Tuning a minibinder against single-stranded DNA-binding protein

A methionine sits on a helix of the target, single-stranded DNA-binding protein, offering a greasy patch between positively charged side chains and near a run of strands. The starting binder is an 88-residue miniprotein. All structures and binding outcomes here are computed, and none has been measured.

Target sequence, possibly one domain of the protein: MSERIWNQRMLGMTFNAVDGRITIFRSTLEALGWPVYYRFLYNRQANQVAVQNCAAEDVGSHKTPKLNEGNSCEIKCKALVQMIYRDAHWNKSRTYRMEGKSIPGQKLVSFDLSTPFLVENGKALDESPTKPLCGENTSAAESSSALPIKRDSGAV

Starting binder: MKKKKKEEKELEELEEKLLDKALDILEKKNPNPKWVVLVMKVKKENGRLFASATIYIFPDDGKPLVEIEVEIEQDDDEVKVVKVKKFQ

A model of the two together, with the target as the first chain:
Amino acid sequence: MSERIWNQRMLGMTFNAVDGRITIFRSTLEALGWPVYYRFLYNRQANQVAVQNCAAEDVGSHKTPKLNEGNSCEIKCKALVQMIYRDAHWNKSRTYRMEGKSIPGQKLVSFDLSTPFLVENGKALDESPTKPLCGENTSAAESSSALPIKRDSGAV
Amino acid sequence: MKKKKKEEKELEELEEKLLDKALDILEKKNPNPKWVVLVMKVKKENGRLFASATIYIFPDDGKPLVEIEVEIEQDDDEVKVVKVKKFQ
Repeated sequence: MSERIWNQRMLGMTFNAVDGRITIFRSTLEALGWPVYYRFLYNRQANQVAVQNCAAEDVGSHKTPKLNEGNSCEIKCKALVQMIYRDAHWNKSRTYRMEGKSIPGQKLVSFDLSTPFLVENGKALDESPTKPLCGENTSAAESSSALPIKRDSGAV
Repeated sequence: MKKKKKEEKELEELEEKLLDKALDILEKKNPNPKWVVLVMKVKKENGRLFASATIYIFPDDGKPLVEIEVEIEQDDDEVKVVKVKKFQ
């Protein structure tokens, strides 16, 4: 039950350099409004990539393929994948997954390439990898606590 | 088999060279782009391989601002700008 709810909230996209393949999750397509056509947008300087619901006439448009049995669309896009892996300094033998953010006013879901997850056998590696920590923190998302700024209130 | 592998390797080298040059041109033309669409195509003409990339630069509002098309020919170190179109 909770896993299904959690997966429904994850706007996901996965990159594989070996085949030049991008996998777009069903949830991402749903957030885009089930586009008939889509395209990829790249912001190299901000280290972001996006999937956009677009028209057939738009530059770079692709007809959205049918979902596979894993509830995702698989797309070959070698040039974009090579560029992302090189710019992000990713290991070409590894698969990376991204969680995105919907921007409805632009009909897109954007992904921050600075925070990838390693994927093994279709599952994202977490804090308990059998390998050296793959760019992820050993302490589970820092638990944190993410409250480094809470300290500021002192003035008043 | 070996011929196919050699041609495939040549294509990959051409695409990589084009990608490097296209990104350099993009940064020169727009030092702070919001979104870029990159479309790459390969064609063979008169026995020579050509790779082209089309670069679309978007402002913050999502409408395309500039279209730049670049091309590189097999064995050429120079990327040629084939088309520049500004959207008004």

The binder's first helix lies against target Met83, with Glu12, Asp20 and Glu27 forming salt bridges to target Lys78, Arg86 and Arg44. Its first strand pairs with the target backbone at Tyr42. Every replacement is in the binder, and each trial is made on, and compared with, the best design so far.

Q: Would Glu16Tyr + Leu19Tyr + Glu27Gln + Trp35Ala be considered an affinity-maturing change?

A: No, it sharply erodes predicted affinity. Trp35 on the first strand had covered a broad target patch including Leu41, Tyr42, Asn43 and Ala50, which alanine is too small to span. On the helix, glutamine removes the charge facing target Arg44, and a bulkier ring replaces the leucine against target Met83. Any of these could contribute, but the variant has no reliable pose to inspect.

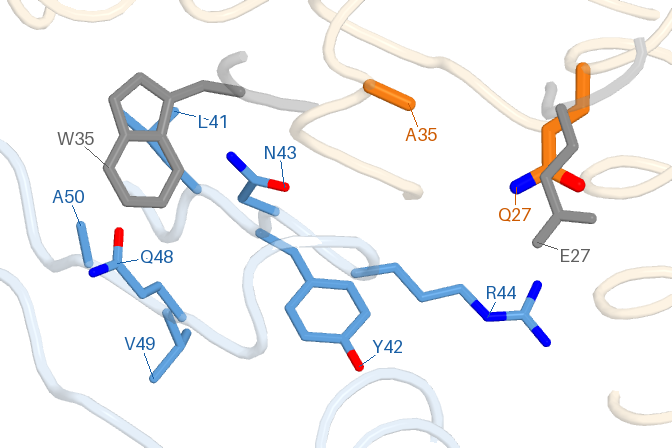
Trp35Ala and Glu27Gln, overlaid on the earlier pose near target Leu41, Tyr42, Asn43 and Arg44, with old side chains gray, new ones orange and target residues blue. Here and below, any dashes link polar atoms that lie close in one sampled model; the discussion ignores those that don't recur across predictions.

Q: Does Glu16Lys + Asp20Glu + Asn32His + Asp60Ser confer improved recognition of the target?

A: No, predicted recognition worsens. Asp20 had paired with target Arg86, and Glu16 had grazed it, so a lysine here may bring repulsion. The two loop residues had little contact. With the new pose uncertain, the cause stays open.

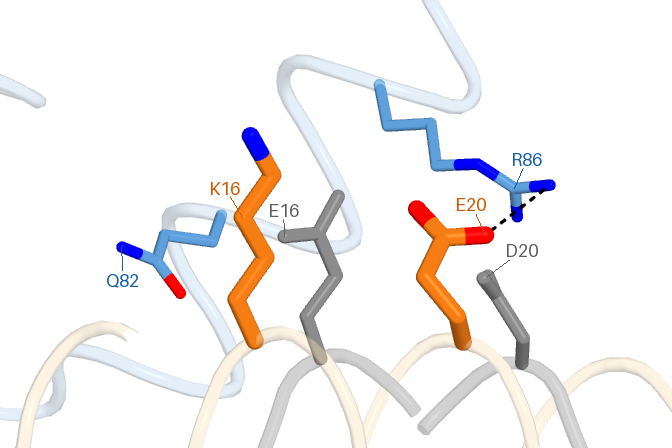
Asp20Glu and Glu16Lys beside target Gln82 and Arg86.

Q: What does Val81Glu do to binding?

A: Nothing notable; predicted binding holds steady. Neither side chain makes a lasting target contact from this spot on the fourth strand. The valine stays.

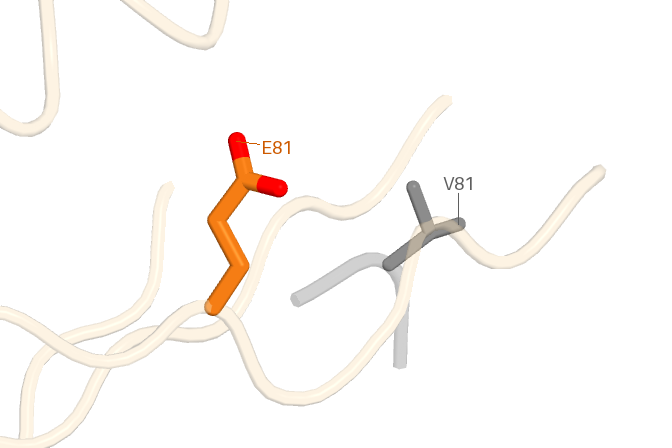
Val81Glu, with the old binder overlaid on the new pose and no target residue close enough to draw.

Q: Would Leu19Ile + Lys21Val + Pro31Leu + Asn32His be a gain or a loss for binding?

A: A predicted loss, with no dependable pose. Leu19 had rested on target Met83, and the backbone of Pro31 had hydrogen-bonded to target Gln45. Replacing proline may loosen that loop, though its effect cannot be separated from the others.

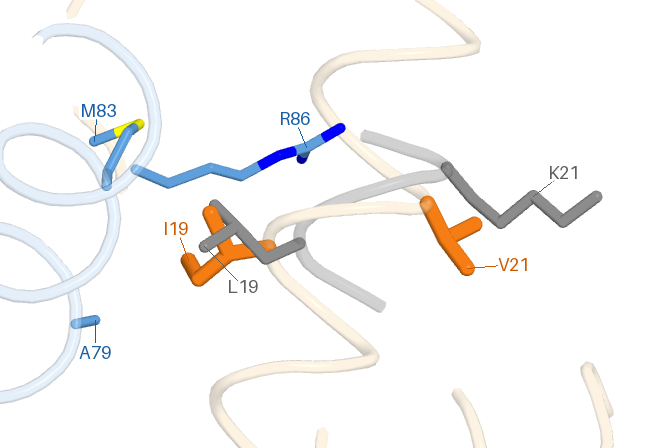
Leu19Ile and Lys21Val with target Ala79, Met83 and Arg86.

Q: Consider Trp35Leu + Phe58Asp. Does it raise, lower or preserve binding?

A: It lowers predicted binding, and the pose is again unresolved. Leucine offers less surface than Trp35 had spread over the target strands, while aspartate removes the second-strand ring that lay against target Arg39. A charge complementary to arginine apparently does not make up for losing both aromatics.

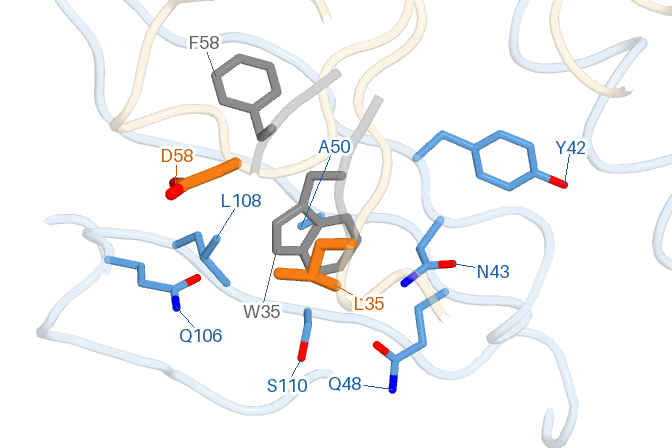
Trp35Leu and Phe58Asp overlaid on the earlier pose, near target Tyr42, Asn43, Gln48 and Ala50.

Q: Would Leu23Ala + Val36Ile + Val84Ile + Lys85Arg count as affinity maturation?

A: Yes, it matures predicted affinity and becomes the best design so far. Ile36 keeps the backbone pairing with target Tyr42 and adds side-chain packing on Tyr42 and Arg44. Ala23 only brushes target Arg44 and Met83, where leucine had packed, and positions 84 and 85 stay off the interface. Binder Glu15 gains a salt bridge to target Lys78 and Leu38 reaches target Ala79, while Trp35 and Val37 shed some contacts. The smaller helix residue may let the surfaces resettle, but the credit belongs to the set.

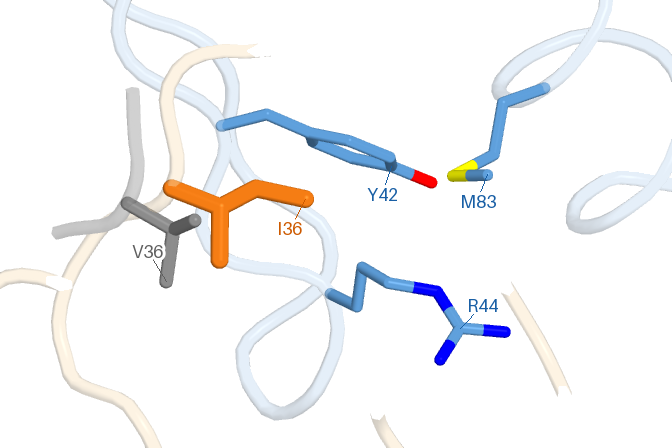
Val36Ile beside target Tyr42, Arg44 and Met83.

Q: Does Leu19Ile + Val37Ala + Leu38Ser + Met40Gln improve recognition?

A: No, predicted recognition worsens greatly, and no credible pose emerges. On the first strand, Leu38 had packed against target Ala79 and Met83, and Met40 against target Lys78 and Ala79. Making both polar plausibly spoils a hydrophobic seam, though the other two replacements may contribute.

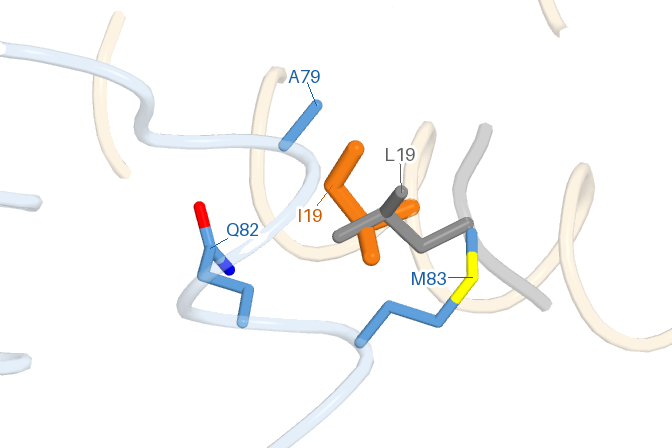
Leu19Ile beside target Ala79, Gln82 and Met83.

Q: What does Leu19Val do to binding?

A: It strengthens predicted binding and is carried forward. Leucine had packed on target Ala79 and Gln82; valine keeps both and adds Met83. Binder Leu26 also meets that methionine, Asp24 pairs with target Arg86, and Trp35 regains target Gln48. A shorter side chain probably lets the two helices fit more snugly.

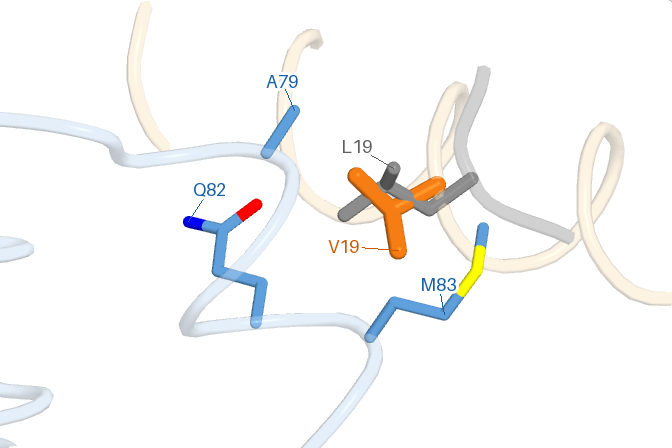
Leu19Val beside target Ala79, Gln82 and Met83.

Q: Would Tyr56Ser be a gain or a loss?

A: Neither one, by prediction. The second-strand tyrosine lies on target Val59, which serine scarcely reaches, so this contact seems dispensable. The tyrosine stays.

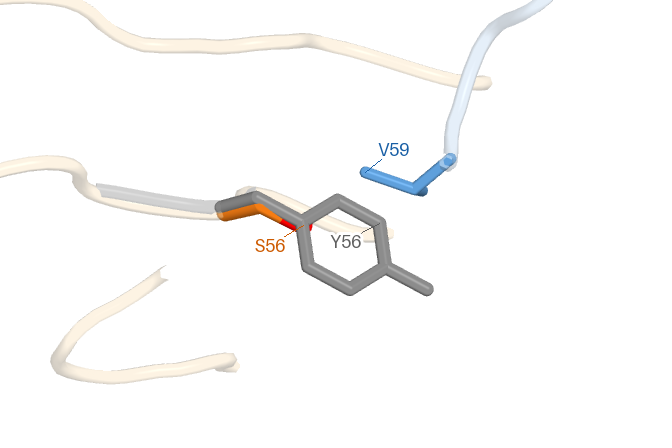
Tyr56Ser beside target Val59.

Q: Consider Glu16Ala + Pro33Ser. Does it raise, lower or preserve binding?

A: It preserves predicted binding and is not adopted. Ala16 gives up a salt bridge to target Lys92, suggesting that this pair is not essential. Loop position 33 stays in light contact with target Gln45, and binder Leu26 gains packing on target Arg44.

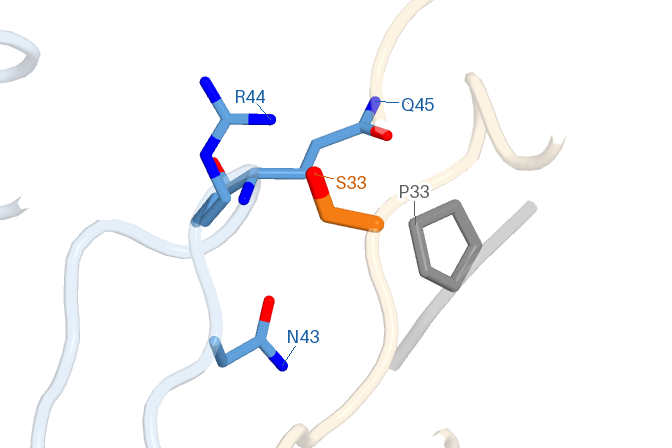
Pro33Ser beside target Asn43, Arg44 and Gln45.

Q: Would Lys34Tyr + Ile36Leu be an affinity-maturing change?

A: No, it erodes predicted affinity. Leu36 keeps isoleucine's contacts with target Tyr42 and Arg44, and Tyr34 makes a backbone hydrogen bond to target Asn43 where lysine had only light contact. The contacts do not explain the decline; leucine's weaker preference for strands is one possibility.

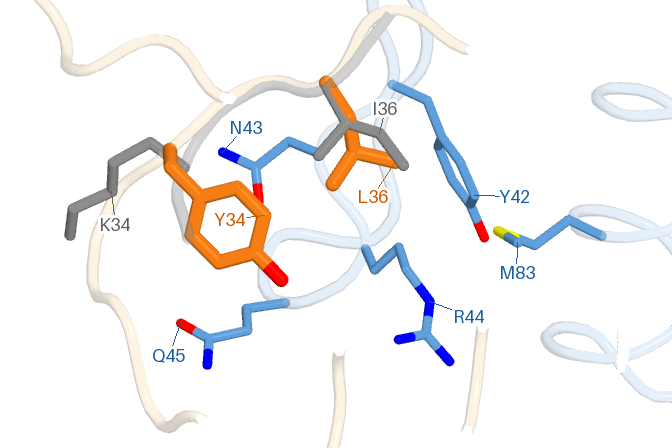
Ile36Leu and Lys34Tyr near target Tyr42, Asn43, Arg44 and Gln45.

Q: Does Leu38Glu confer improved recognition?

A: No, predicted recognition becomes far worse, and the binder has no trustworthy pose. Leucine had nestled against target Ala79 and Met83. Burying a carboxylate on these nonpolar side chains would strip its water without supplying a partner, which probably explains the result.

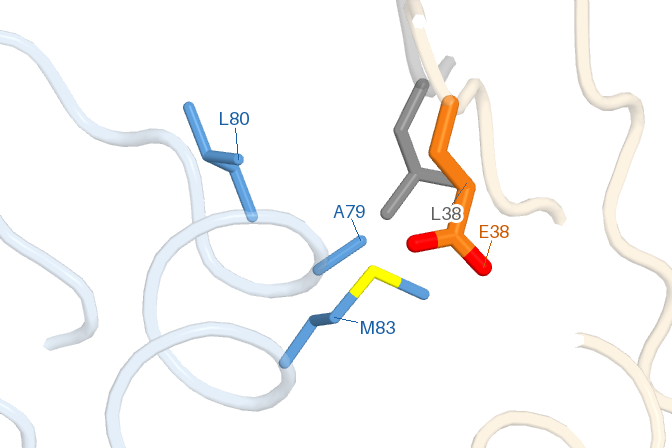
Leu38Glu beside target Ala79, Leu80 and Met83.

Q: What does Glu15Asp do to binding?

A: It greatly weakens predicted binding. Both acids form a salt bridge from the helix to target Lys78, so the contacts leave this unexplained. Aspartate's shorter reach or poorer fit in helices may matter.

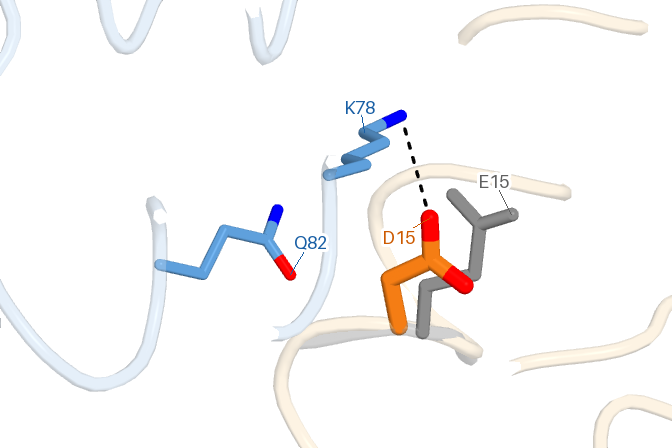
Glu15Asp beside target Lys78 and Gln82.

Q: Would Val19Pro + Asp20Glu + Ile36Val + Gly62Gln be a gain or a loss?

A: A large predicted loss. Pro19 keeps target Ala79 but loses Gln82 and Met83, and proline tends to distort helices. Val36 loses target Arg44, Glu20 still pairs with target Arg86, and loop residue Gln62 makes no lasting contact. Binder Glu15 and Leu26 also lose their partners, consistent with a disturbed helix, although proline is not tested alone.

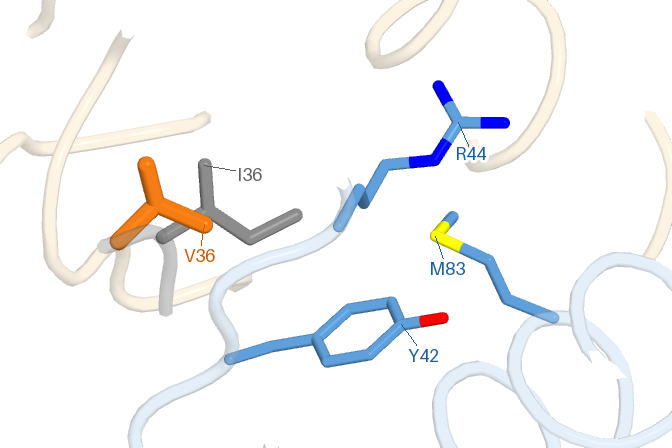
Ile36Val beside target Tyr42, Arg44 and Met83.

Q: Consider Asp20Gln + Ala23Gln. Does it raise, lower or preserve binding?

A: It lowers predicted binding. Gln20 trades a salt bridge to target Arg86 for a hydrogen bond. Gln23, replacing an alanine tucked against that arginine, reaches target Met83 and hydrogen-bonds to Arg86 and Asp87, while binder Asp24 loses its salt bridge. Neutral hydrogen bonds seem a poor substitute for the charge pairs.

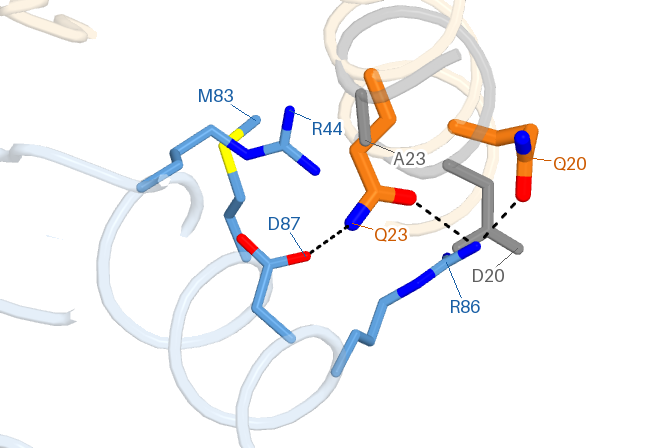
Ala23Gln and Asp20Gln near target Arg44, Met83, Arg86 and Asp87.

Q: Would Val39Ile + Met40Ala count as affinity maturation?

A: Yes, it matures predicted affinity and is kept. On the first strand, Ile39 packs on target Gly60, which valine only skimmed, while Ala40 withdraws from methionine's packing on target Ala79. Better filling against the glycine or relief of crowding may help. The gain comes despite binder Glu15 losing its salt bridge and Trp35 losing target Gln48.

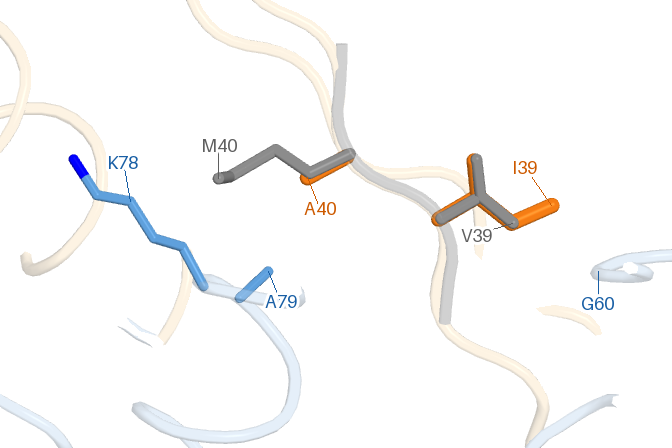
Met40Ala and Val39Ile near target Gly60, Lys78 and Ala79.

That design is the best overall, with a confidently modelled interface and predicted binding far better than the start. It carries Leu19Val + Leu23Ala + Val36Ile + Val39Ile + Met40Ala + Val84Ile + Lys85Arg.

Final binder: MKKKKKEEKELEELEEKLVDKAADILEKKNPNPKWIVLIAKVKKENGRLFASATIYIFPDDGKPLVEIEVEIEQDDDEVKVVKIRKFQ

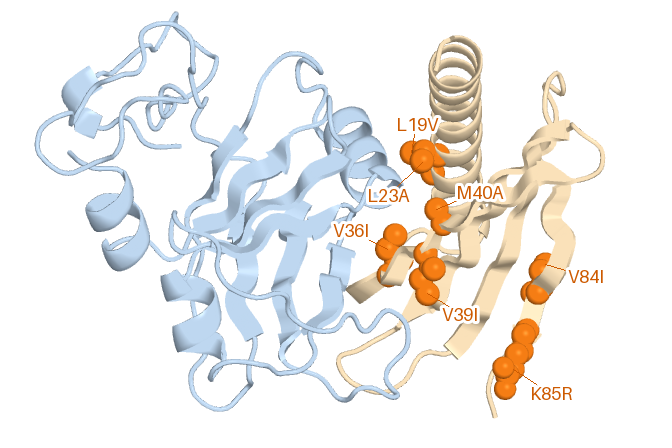
The final complex, with the target pale blue, the binder pale orange and side chains that differ from the start as orange spheres.

The predictions favor a hydrophobic center on target Ala79, Leu80 and Met83, covered by binder Leu38, a compact Val19 and Leu26. Along the binder's first strand they favor a broad aromatic at 35, isoleucine at 36 pairing with target Tyr42, and isoleucine at 39 against target Gly60, with alanines at 23 and 40, although these were all tested in combinations. Around that center they favor acids: Asp20 and Asp24 facing target Arg86, Glu27 facing target Arg44, and glutamate at 15 against target Lys78. Binder positions 16, 33, 56 and 81 tolerate some change. The clearest things to avoid are a negative charge at 38 and aspartate at 15; combined replacements also caution against proline at 19, shrinking Trp35 and neutralizing the acids that face the target's arginines.